# Reading an antibody interface on an LprI-like domain

The surface our antibody covers is mostly helical, with charged and polar side chains scattered among hydrophobic ones. It belongs to a lysozyme inhibitor LprI-like N-terminal domain-containing protein from Alphaproteobacteria. Every structure and binding effect I describe is computed by a model, and none is measured.

Here is the target: MTTLATLTLLIAAAPAPAQEWNCENPLTQSEMNYCAHQDYKKSDARLNEVWSRAAADAKARDADNTDMDDGRPGYFETLLEGQRSWLAYRDAHCRMEGYEARGGSLEPLLVATCKDHLTQLRSAELEALLETY

And here is the starting Fv: VH: DVQLQESGPSLVKPSQTLSLTCSVTGDSVTRGEWSWIRKFPGNRLEYMGYVDKGGDTYYNPSLKSRISITRDTSKNQYYLDLNSVTTEDTATYYCANLDKGYWGQGTLVTVSA VL: DIVLTQSPATLSVTPGNSVSLSCRASQSIYHDFHWYQQKSHESPRLLIKYVDDLNSGIPSRFSGSGSGTDFTLSINSVETEDFGMYFCQQRDGHTITFGGGTKLEIK

Modelled complex:
């Protein structure tokens, strides 16, 4: 009696090469998902820029108003509280929008599109705060 | 002059609930955000959750089914309950206010049969 | 889920030299990013808050910089009291994560 011992070799798959698509005319779901994610990355980078200015402005206003003590939070603390709440809202809301296609290949597109939109709106809100002052 | 002090058992059996108290002096648990953080063997820090100034709680998603954070404003304390513990929950537990940089001294909790 | 990756894991330095510790985030962070020091048998100590704000009582040889996904803690002229663990920490909404740490040790 010959016993065959099967040795299963686990081969780690090499990472796939990064794909670069022209997002002017995406045709497949994979292309659309990639392009929607790229749009979100751009709006996220814009929000980083605007946030840096808004944070600096709020800190400067705190320094200029050190004599005002009405027991309420300062400008930066208040701005930060708003940003923290907005991030939680964005992620939960966009998860819910993605659930229109829950578990499918469309879900990442819906999430990224939602995040891109809400991130653009947040940048505009912060810019409006800076323009007023 | 702000102090945070953890208290509770140093040994808990598997499947039981780990319960800790943070006593706060020099500030109020109704101001800011009051967290629990743990440090595993090997120096890995893990955020567990916090209670905010209004009493709302927010948890690390990896713990959400097992964790409860509560507070008692009259005693100026807040609490951690971690259900169904295993040996992987052995860690040093800290209470903290991260925004203000306040930390307790930490308490080692060992989960062992 | 924002993952913070600190490098190097261990950094050996002769006192008096300057060093930089790196923390890379898997996603952009909006200035809600902080640095901690932890020495043996001590609690973590907040060094730098909001990327570049030196915490009260922290020596000016510590500084922070960075934006987006790349953040740096710099220690100008390391002193013997600076040896220990250094952690980065971020907040994304209500979710807080820590880096794996960098051990700063004497060369």

Numbering runs sequentially along each chain. Antibody residues carry the label VH or VL, and each step is compared with the best design so far, the parent sequence. At the outset, the model cannot place the antibody with confidence.

## 1. VH 99 and VL 30

We swap D to P at position 99 of VH, in CDR-H3, and Y to D at position 30 of VL, in CDR-L1. If I had to sum up the prediction in a word, it'd be worse. Proline constrains a backbone, and aspartate replaces a ring with a charge, but neither design has a reliable pose to explain the result. We keep the starting sequence.

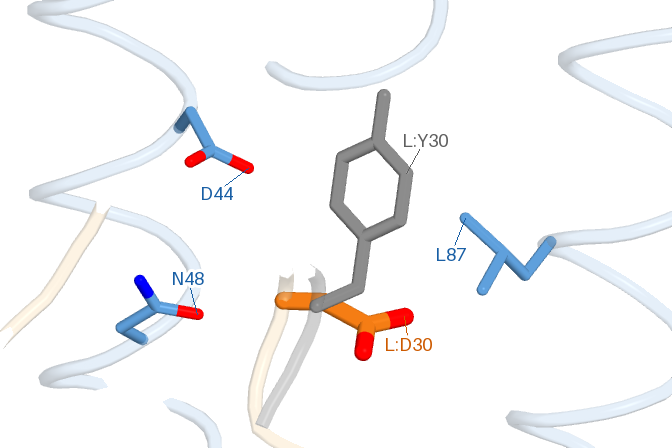
VL Y to D at position 30 near target D44, N48 and L87, with the old binder laid onto the new pose, the old side chain gray, the new one orange and the target blue. Throughout, dashed lines are the polar contacts of just the one model drawn; only those that persist from model to model count as bonds in the text.

## 2. VL 30 and 52

The swaps are Y to S at position 30 and D to E at position 52, in CDR-L2, both in VL. The computed binding call is about unchanged. One side chain shrinks and the other lengthens, yet the pose remains uncertain, so we learn little about either. Neither is kept.

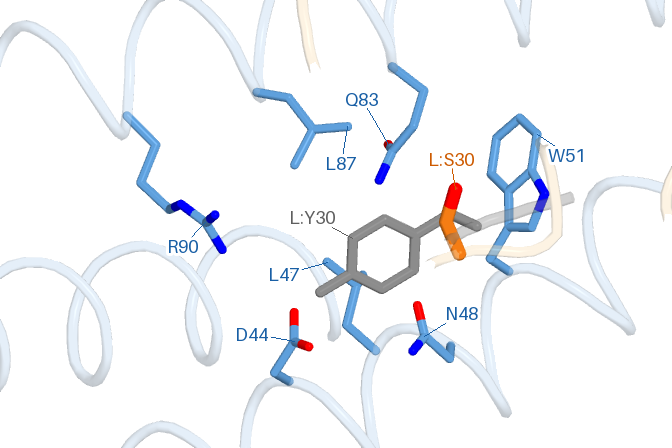
VL Y to S at position 30, with target residues including D44, L47, W51 and L87.

## 3. VH 99 and VL 30

Now take D to Q at position 99 of VH with Y to Q at position 30 of VL. So, variant versus parent sequence: the variant is predicted to bind more weakly. Amides replace an acid and a ring, again with no dependable contacts to interpret. We drop both.

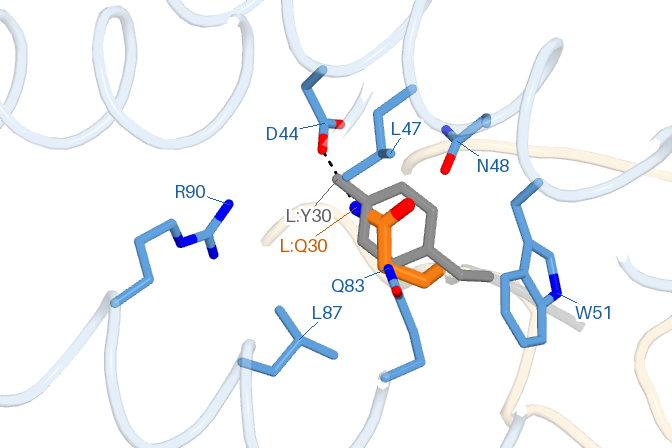
VL Y to Q at position 30, with target residues including D44, N48, Q83 and L87.

## 4. VL 53 and 92

In VL we swap D to T at position 53, in CDR-L2, and D to E at position 92, in CDR-L3. In a word, the prediction is better. We now have a pose we can read, although VL T53 only grazes the target's K59 and VL E92 makes no lasting contact. That hardly explains the gain, and I can't divide the credit. Both swaps enter the parent sequence.

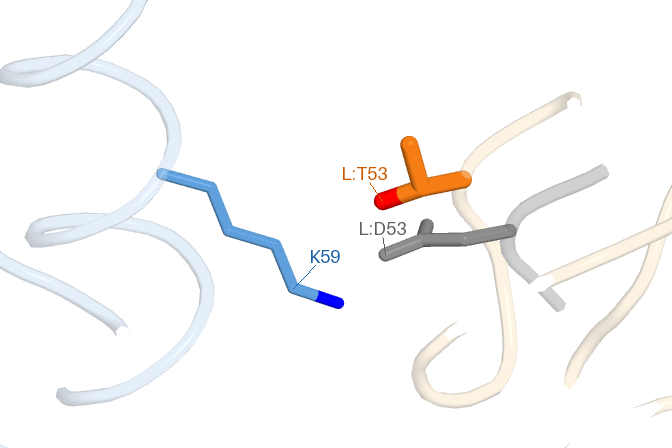
VL D to T at position 53, with target K59.

## 5. VL 28 and 50

Next come S to P at position 28, in CDR-L1, and Y to F at position 50, in CDR-L2, both in VL. The model's call is weakened binding. In the parent sequence, VL S28 hydrogen-bonds to the target's D44 and N48. VL Y50 rests against target F76 and L80 and makes a hydrogen bond with K59 involving the backbone. The variant has no trustworthy pose. Each swap removes a hydroxyl, and proline also restricts the loop, so either could be responsible. We keep neither.

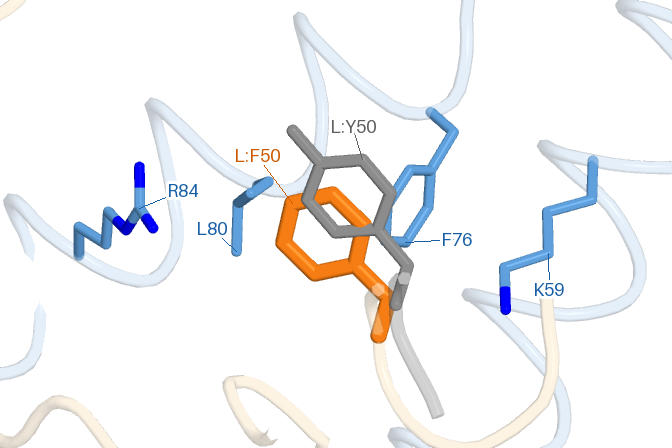
VL Y to F at position 50, with target K59, F76, L80 and R84.

## 6. VL 32

Here the only swap is D to E at position 32 of VL, in CDR-L1. Set against the parent sequence, this variant is expected to bind far more weakly. VL D32 forms a salt bridge with the target's R84, and with glutamate the model loses confidence in the pose. The charge is the same, so I infer that the extra methylene puts the carboxylate in an awkward place. Aspartate stays.

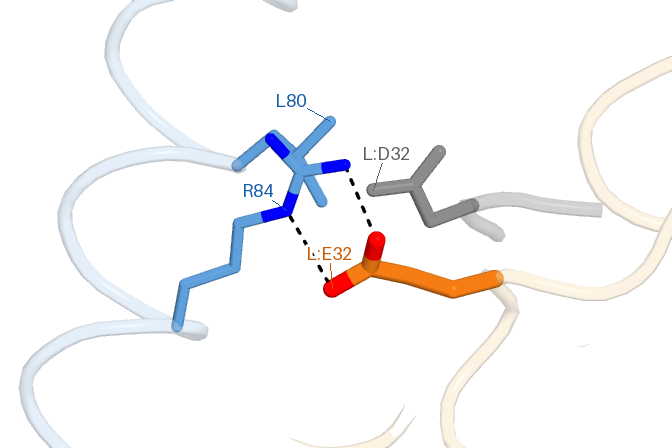
VL D to E at position 32, with target L80 and R84.

## 7. VL 30

If I had to sum up Y to F at position 30 of VL, the prediction would be much worse. VL Y30 lies against the target's L47, W51, Q83 and L87 and hydrogen-bonds to D44. Phenylalanine keeps the ring, yet the pose becomes uncertain. Since only the hydroxyl is removed, it probably helps anchor this arrangement. Serine made little difference in step 2, but it came with another swap and there was no settled pose to lose. We keep tyrosine.

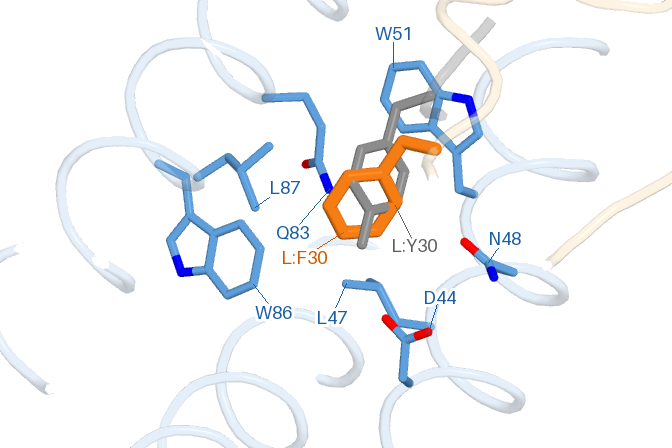
VL Y to F at position 30, with target residues including D44, L47, W51 and L87.

## 8. VL 52 and 91

The VL swaps are D to N at position 52 and R to H at position 91, in CDR-L3. The computed call is improved binding. VL D52 had a salt bridge with the target's K59, whereas N52 has no steady partner. VL R91 held a positive charge close to the target's R84, while the smaller, usually neutral H91 packs against it.

The pose also shifts. VH E33 and VH D99 gain salt bridges to target R84, and VH K53 gains one to E81. VL Y30 leaves target Q83, and VL H31 loses its hydrogen bond to W51 and its packing against A55. Relief of repulsion near R84 is a plausible cause of the gain, though the swaps aren't separated. Both go forward.

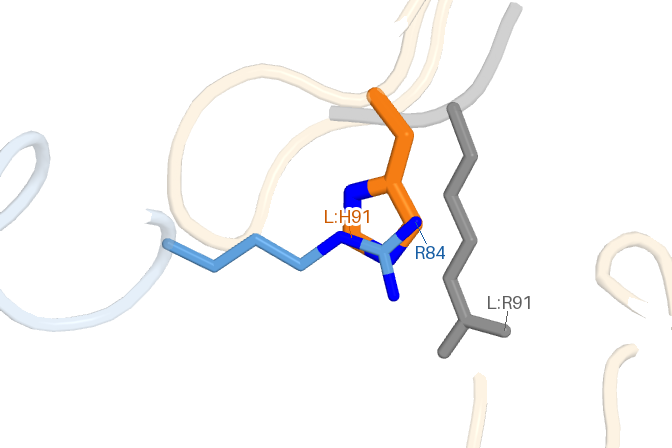
VL R to H at position 91, with target R84.

## 9. VH 99 and VL 50

We pair D to T at position 99 of VH with Y to I at position 50 of VL. So, against the parent sequence, predicted binding is far weaker. Threonine cannot reproduce the salt bridge from VH D99 to target R84, and branched isoleucine may fit target F76 and L80 less well than the flat VL Y50 ring. The variant has no reliable pose, and the blame could lie with either swap. Both are dropped.

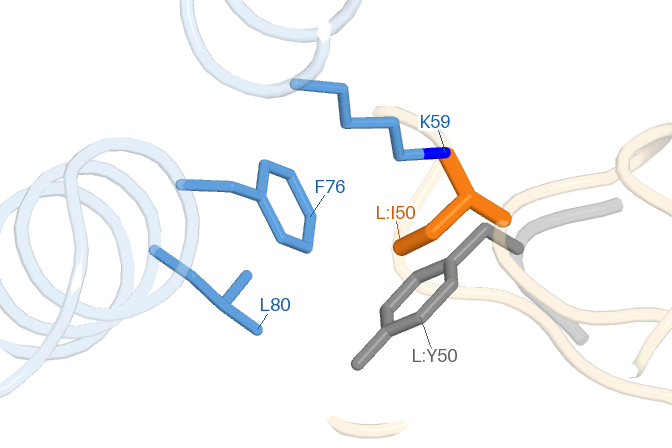
VL Y to I at position 50, with target K59, F76 and L80.

## 10. VL 92

For E to Y at position 92 of VL, my one-word summary of the prediction is better. In the current pose, VL E92 simply packs against the target's L87. Tyrosine keeps that contact, adds packing against D91, and hydrogen-bonds to R90 and D91. A ring with a polar tip seems well suited to a leucine bordered by charges. This swap acts alone, so it earns the credit and joins the parent sequence.

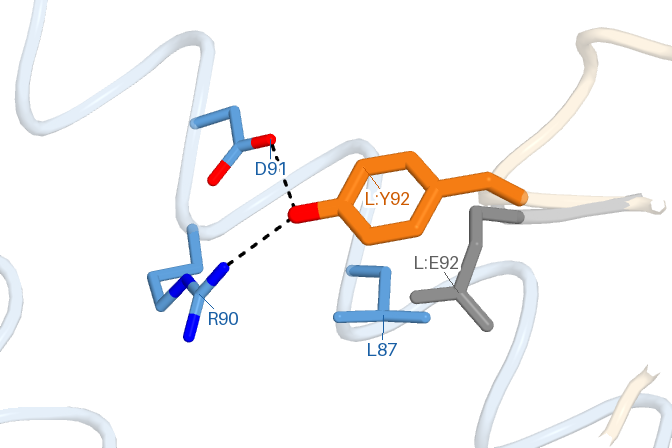
VL E to Y at position 92, with target L87, R90 and D91.

## 11. VL 53

The swap is T to E at position 53 of VL, and the modelled call is improved binding. Where threonine only brushed the target's K59, glutamate forms a salt bridge. The starting sequence had aspartate here, so reach, or the changed surroundings, may matter along with charge. We carry VL E53 forward.

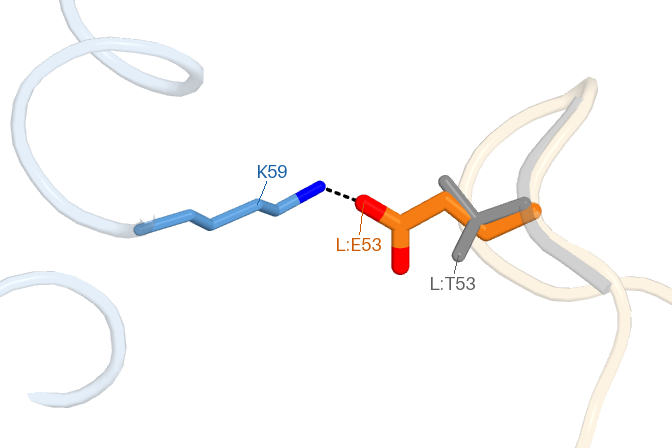
VL T to E at position 53, with target K59.

## 12. VH 53 and VL 31

Take K to S at position 53 of VH, in CDR-H2, and H to F at position 31 of VL, in CDR-L1. Compared with the parent sequence, the variant is expected to bind more weakly. VH S53 trades the salt bridge with target E81 for hydrogen bonds to it and packing against P73. VL H31 hydrogen-bonded to target N48 and S52 and packed against W51 and S52. VL F31 only packs, against W51, L80 and Q83.

Elsewhere, VH R31 gains a salt bridge to target D69 and touches G71. VL H94 moves from target A88 to S85, VL S28 loses its bond to D44, and VL Y50 leaves L80. The new contacts apparently don't repay the losses, and we keep neither swap.

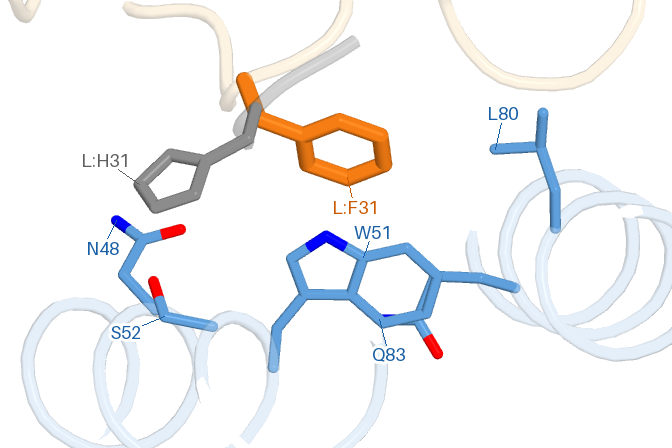
VL H to F at position 31, with target N48, W51, S52, L80 and Q83.

## 13. VH 33 and VL 94

Now we have E to Y at position 33 of VH, in CDR-H1, and H to T at position 94 of VL, in CDR-L3. Summed up briefly, the prediction is much worse. The VH E33 salt bridge to target R84 gives way to a tyrosine that only skims E81 and R84. VL T94 loses the histidine's packing against target A88, and VL H31 loses its hydrogen bond to N48. With losses in both chains, I can't single out a cause. The parent sequence stands.

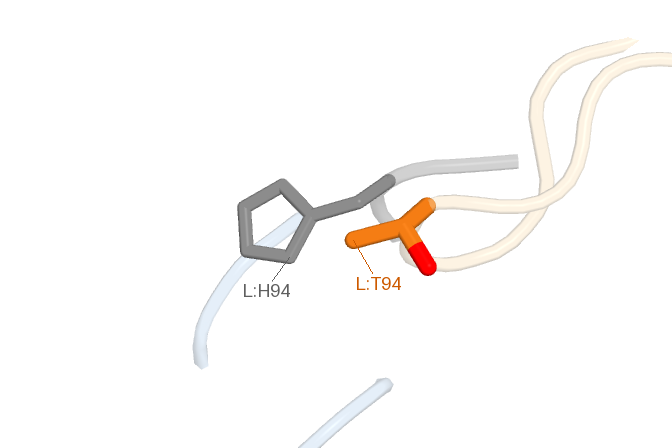
VL H to T at position 94, with the old binder laid onto the new pose and no target residue close enough to draw.

## 14. VH 53 and VL 93

The swaps are K to R at position 53 of VH and G to D at position 93 of VL, in CDR-L3. The predicted call is weakened binding. VH R53 keeps the salt bridge to target E81 and adds packing against P73. VL G93 lightly touched target R84, L87 and A88, whereas aspartate presses against A88 and brings a negative charge near the target's D91. VL Y92 stops packing against that D91, and VL H94 leaves A88. I suspect crowding and repulsion from the aspartate, though it isn't tested alone. Neither swap stays.

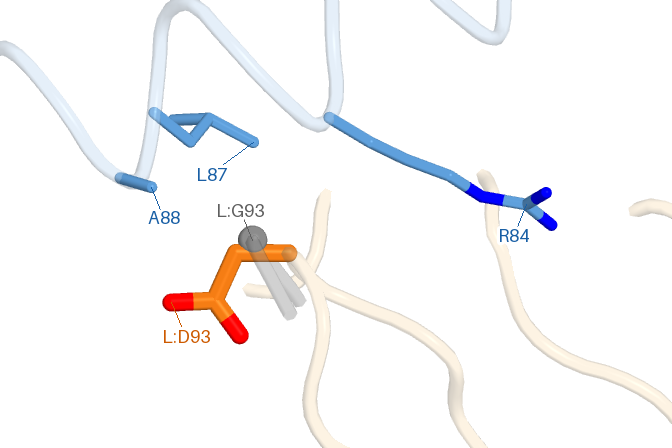
VL G to D at position 93, with target R84, L87 and A88.

## 15. VH 33

So, E to N at position 33 of VH versus the parent sequence: they are predicted to bind about the same. The salt bridge to target R84 fades to a faint contact at little apparent cost, perhaps because VH D99 and VL D32 also offer acids to R84. That suggests the drop in step 13 owed more to tyrosine's bulk or the VL swap than to this bridge. We retain VH E33.

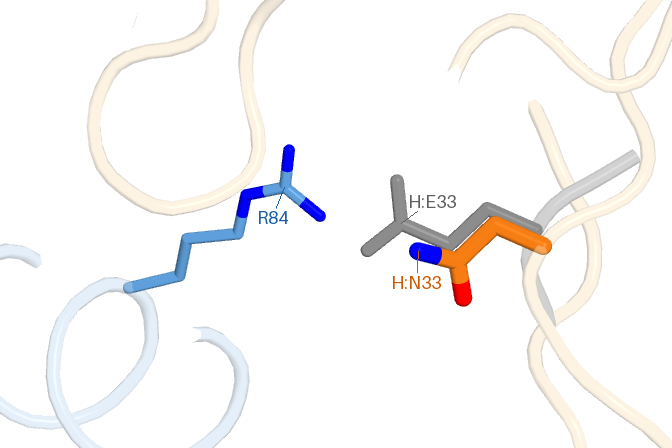
VH E to N at position 33, with target R84.

## 16. VL 53 and 91

In VL we swap E to D at position 53 and H to R at position 91. In a word, the computed result is worse. VL D53 still forms the salt bridge to target K59. VL R91 still packs against target R84, but replaces histidine's hydrogen bond with a neighbouring positive charge. Repulsion fits both this result and step 8, although the shorter acid may contribute. We discard both swaps.

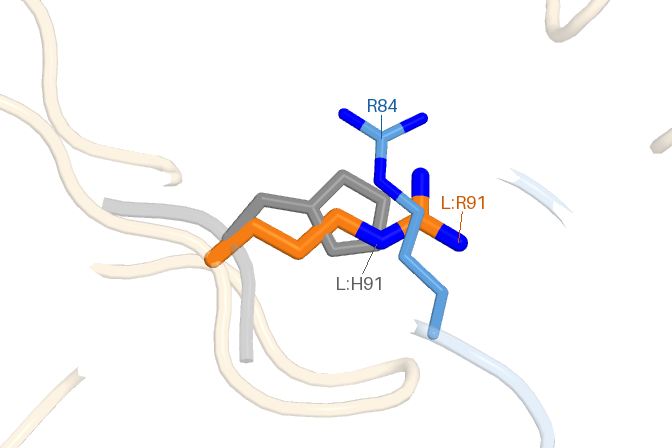
VL H to R at position 91, with target R84.

## 17. VL 32

The swap is D to S at position 32 of VL, and the model's call is greatly weakened binding. The salt bridge to target R84 disappears, leaving serine in only glancing contact with L80 and R84. VH K53 picks up packing against target P73, evidently too little to compensate. Together with step 6, this suggests that the position needs both aspartate's charge and its length. We keep VL D32.

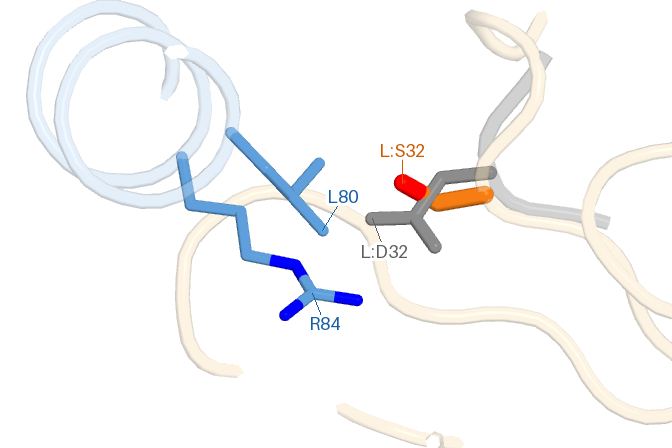
VL D to S at position 32, with target L80 and R84.

## What this target wants

The best design comes from step 11: VH: DVQLQESGPSLVKPSQTLSLTCSVTGDSVTRGEWSWIRKFPGNRLEYMGYVDKGGDTYYNPSLKSRISITRDTSKNQYYLDLNSVTTEDTATYYCANLDKGYWGQGTLVTVSA VL: DIVLTQSPATLSVTPGNSVSLSCRASQSIYHDFHWYQQKSHESPRLLIKYVNELNSGIPSRFSGSGSGTDFTLSINSVETEDFGMYFCQQHYGHTITFGGGTKLEIK

It has a confidently modelled interface and far better predicted binding than the start. All its changes are in VL: N52, E53, H91 and Y92.

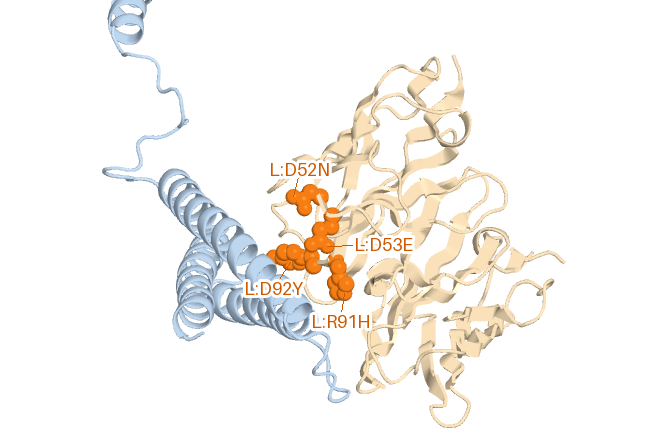
The whole final complex, with the target pale blue, the binder pale orange and side chains that differ from the start as orange spheres.

The predictions favor a binder organized around the target's R84, with aspartate at VL 32 and histidine at VL 91. VH D99 and VH E33 also pair with R84, though asparagine serves about as well at VH 33. Farther out, they favor glutamate at VL 53 for target K59, while VH K53 pairs with E81.

They also favor rings that can hydrogen-bond: VL Y30 at target D44, L47 and L87, and VL Y92 at L87, R90 and D91. The evidence is less direct for VL H31 at target N48, W51 and S52, VL Y50 on F76 and L80, VL S28 at D44, and VL H94 on A88, since these were changed only alongside other swaps.

Above all, the predictions argue against lengthening or neutralizing VL D32 and against removing the hydroxyl of VL Y30. More tentatively, they disfavor a positive charge at VL 91, beside target R84, and an acid in place of VL G93, beside target D91.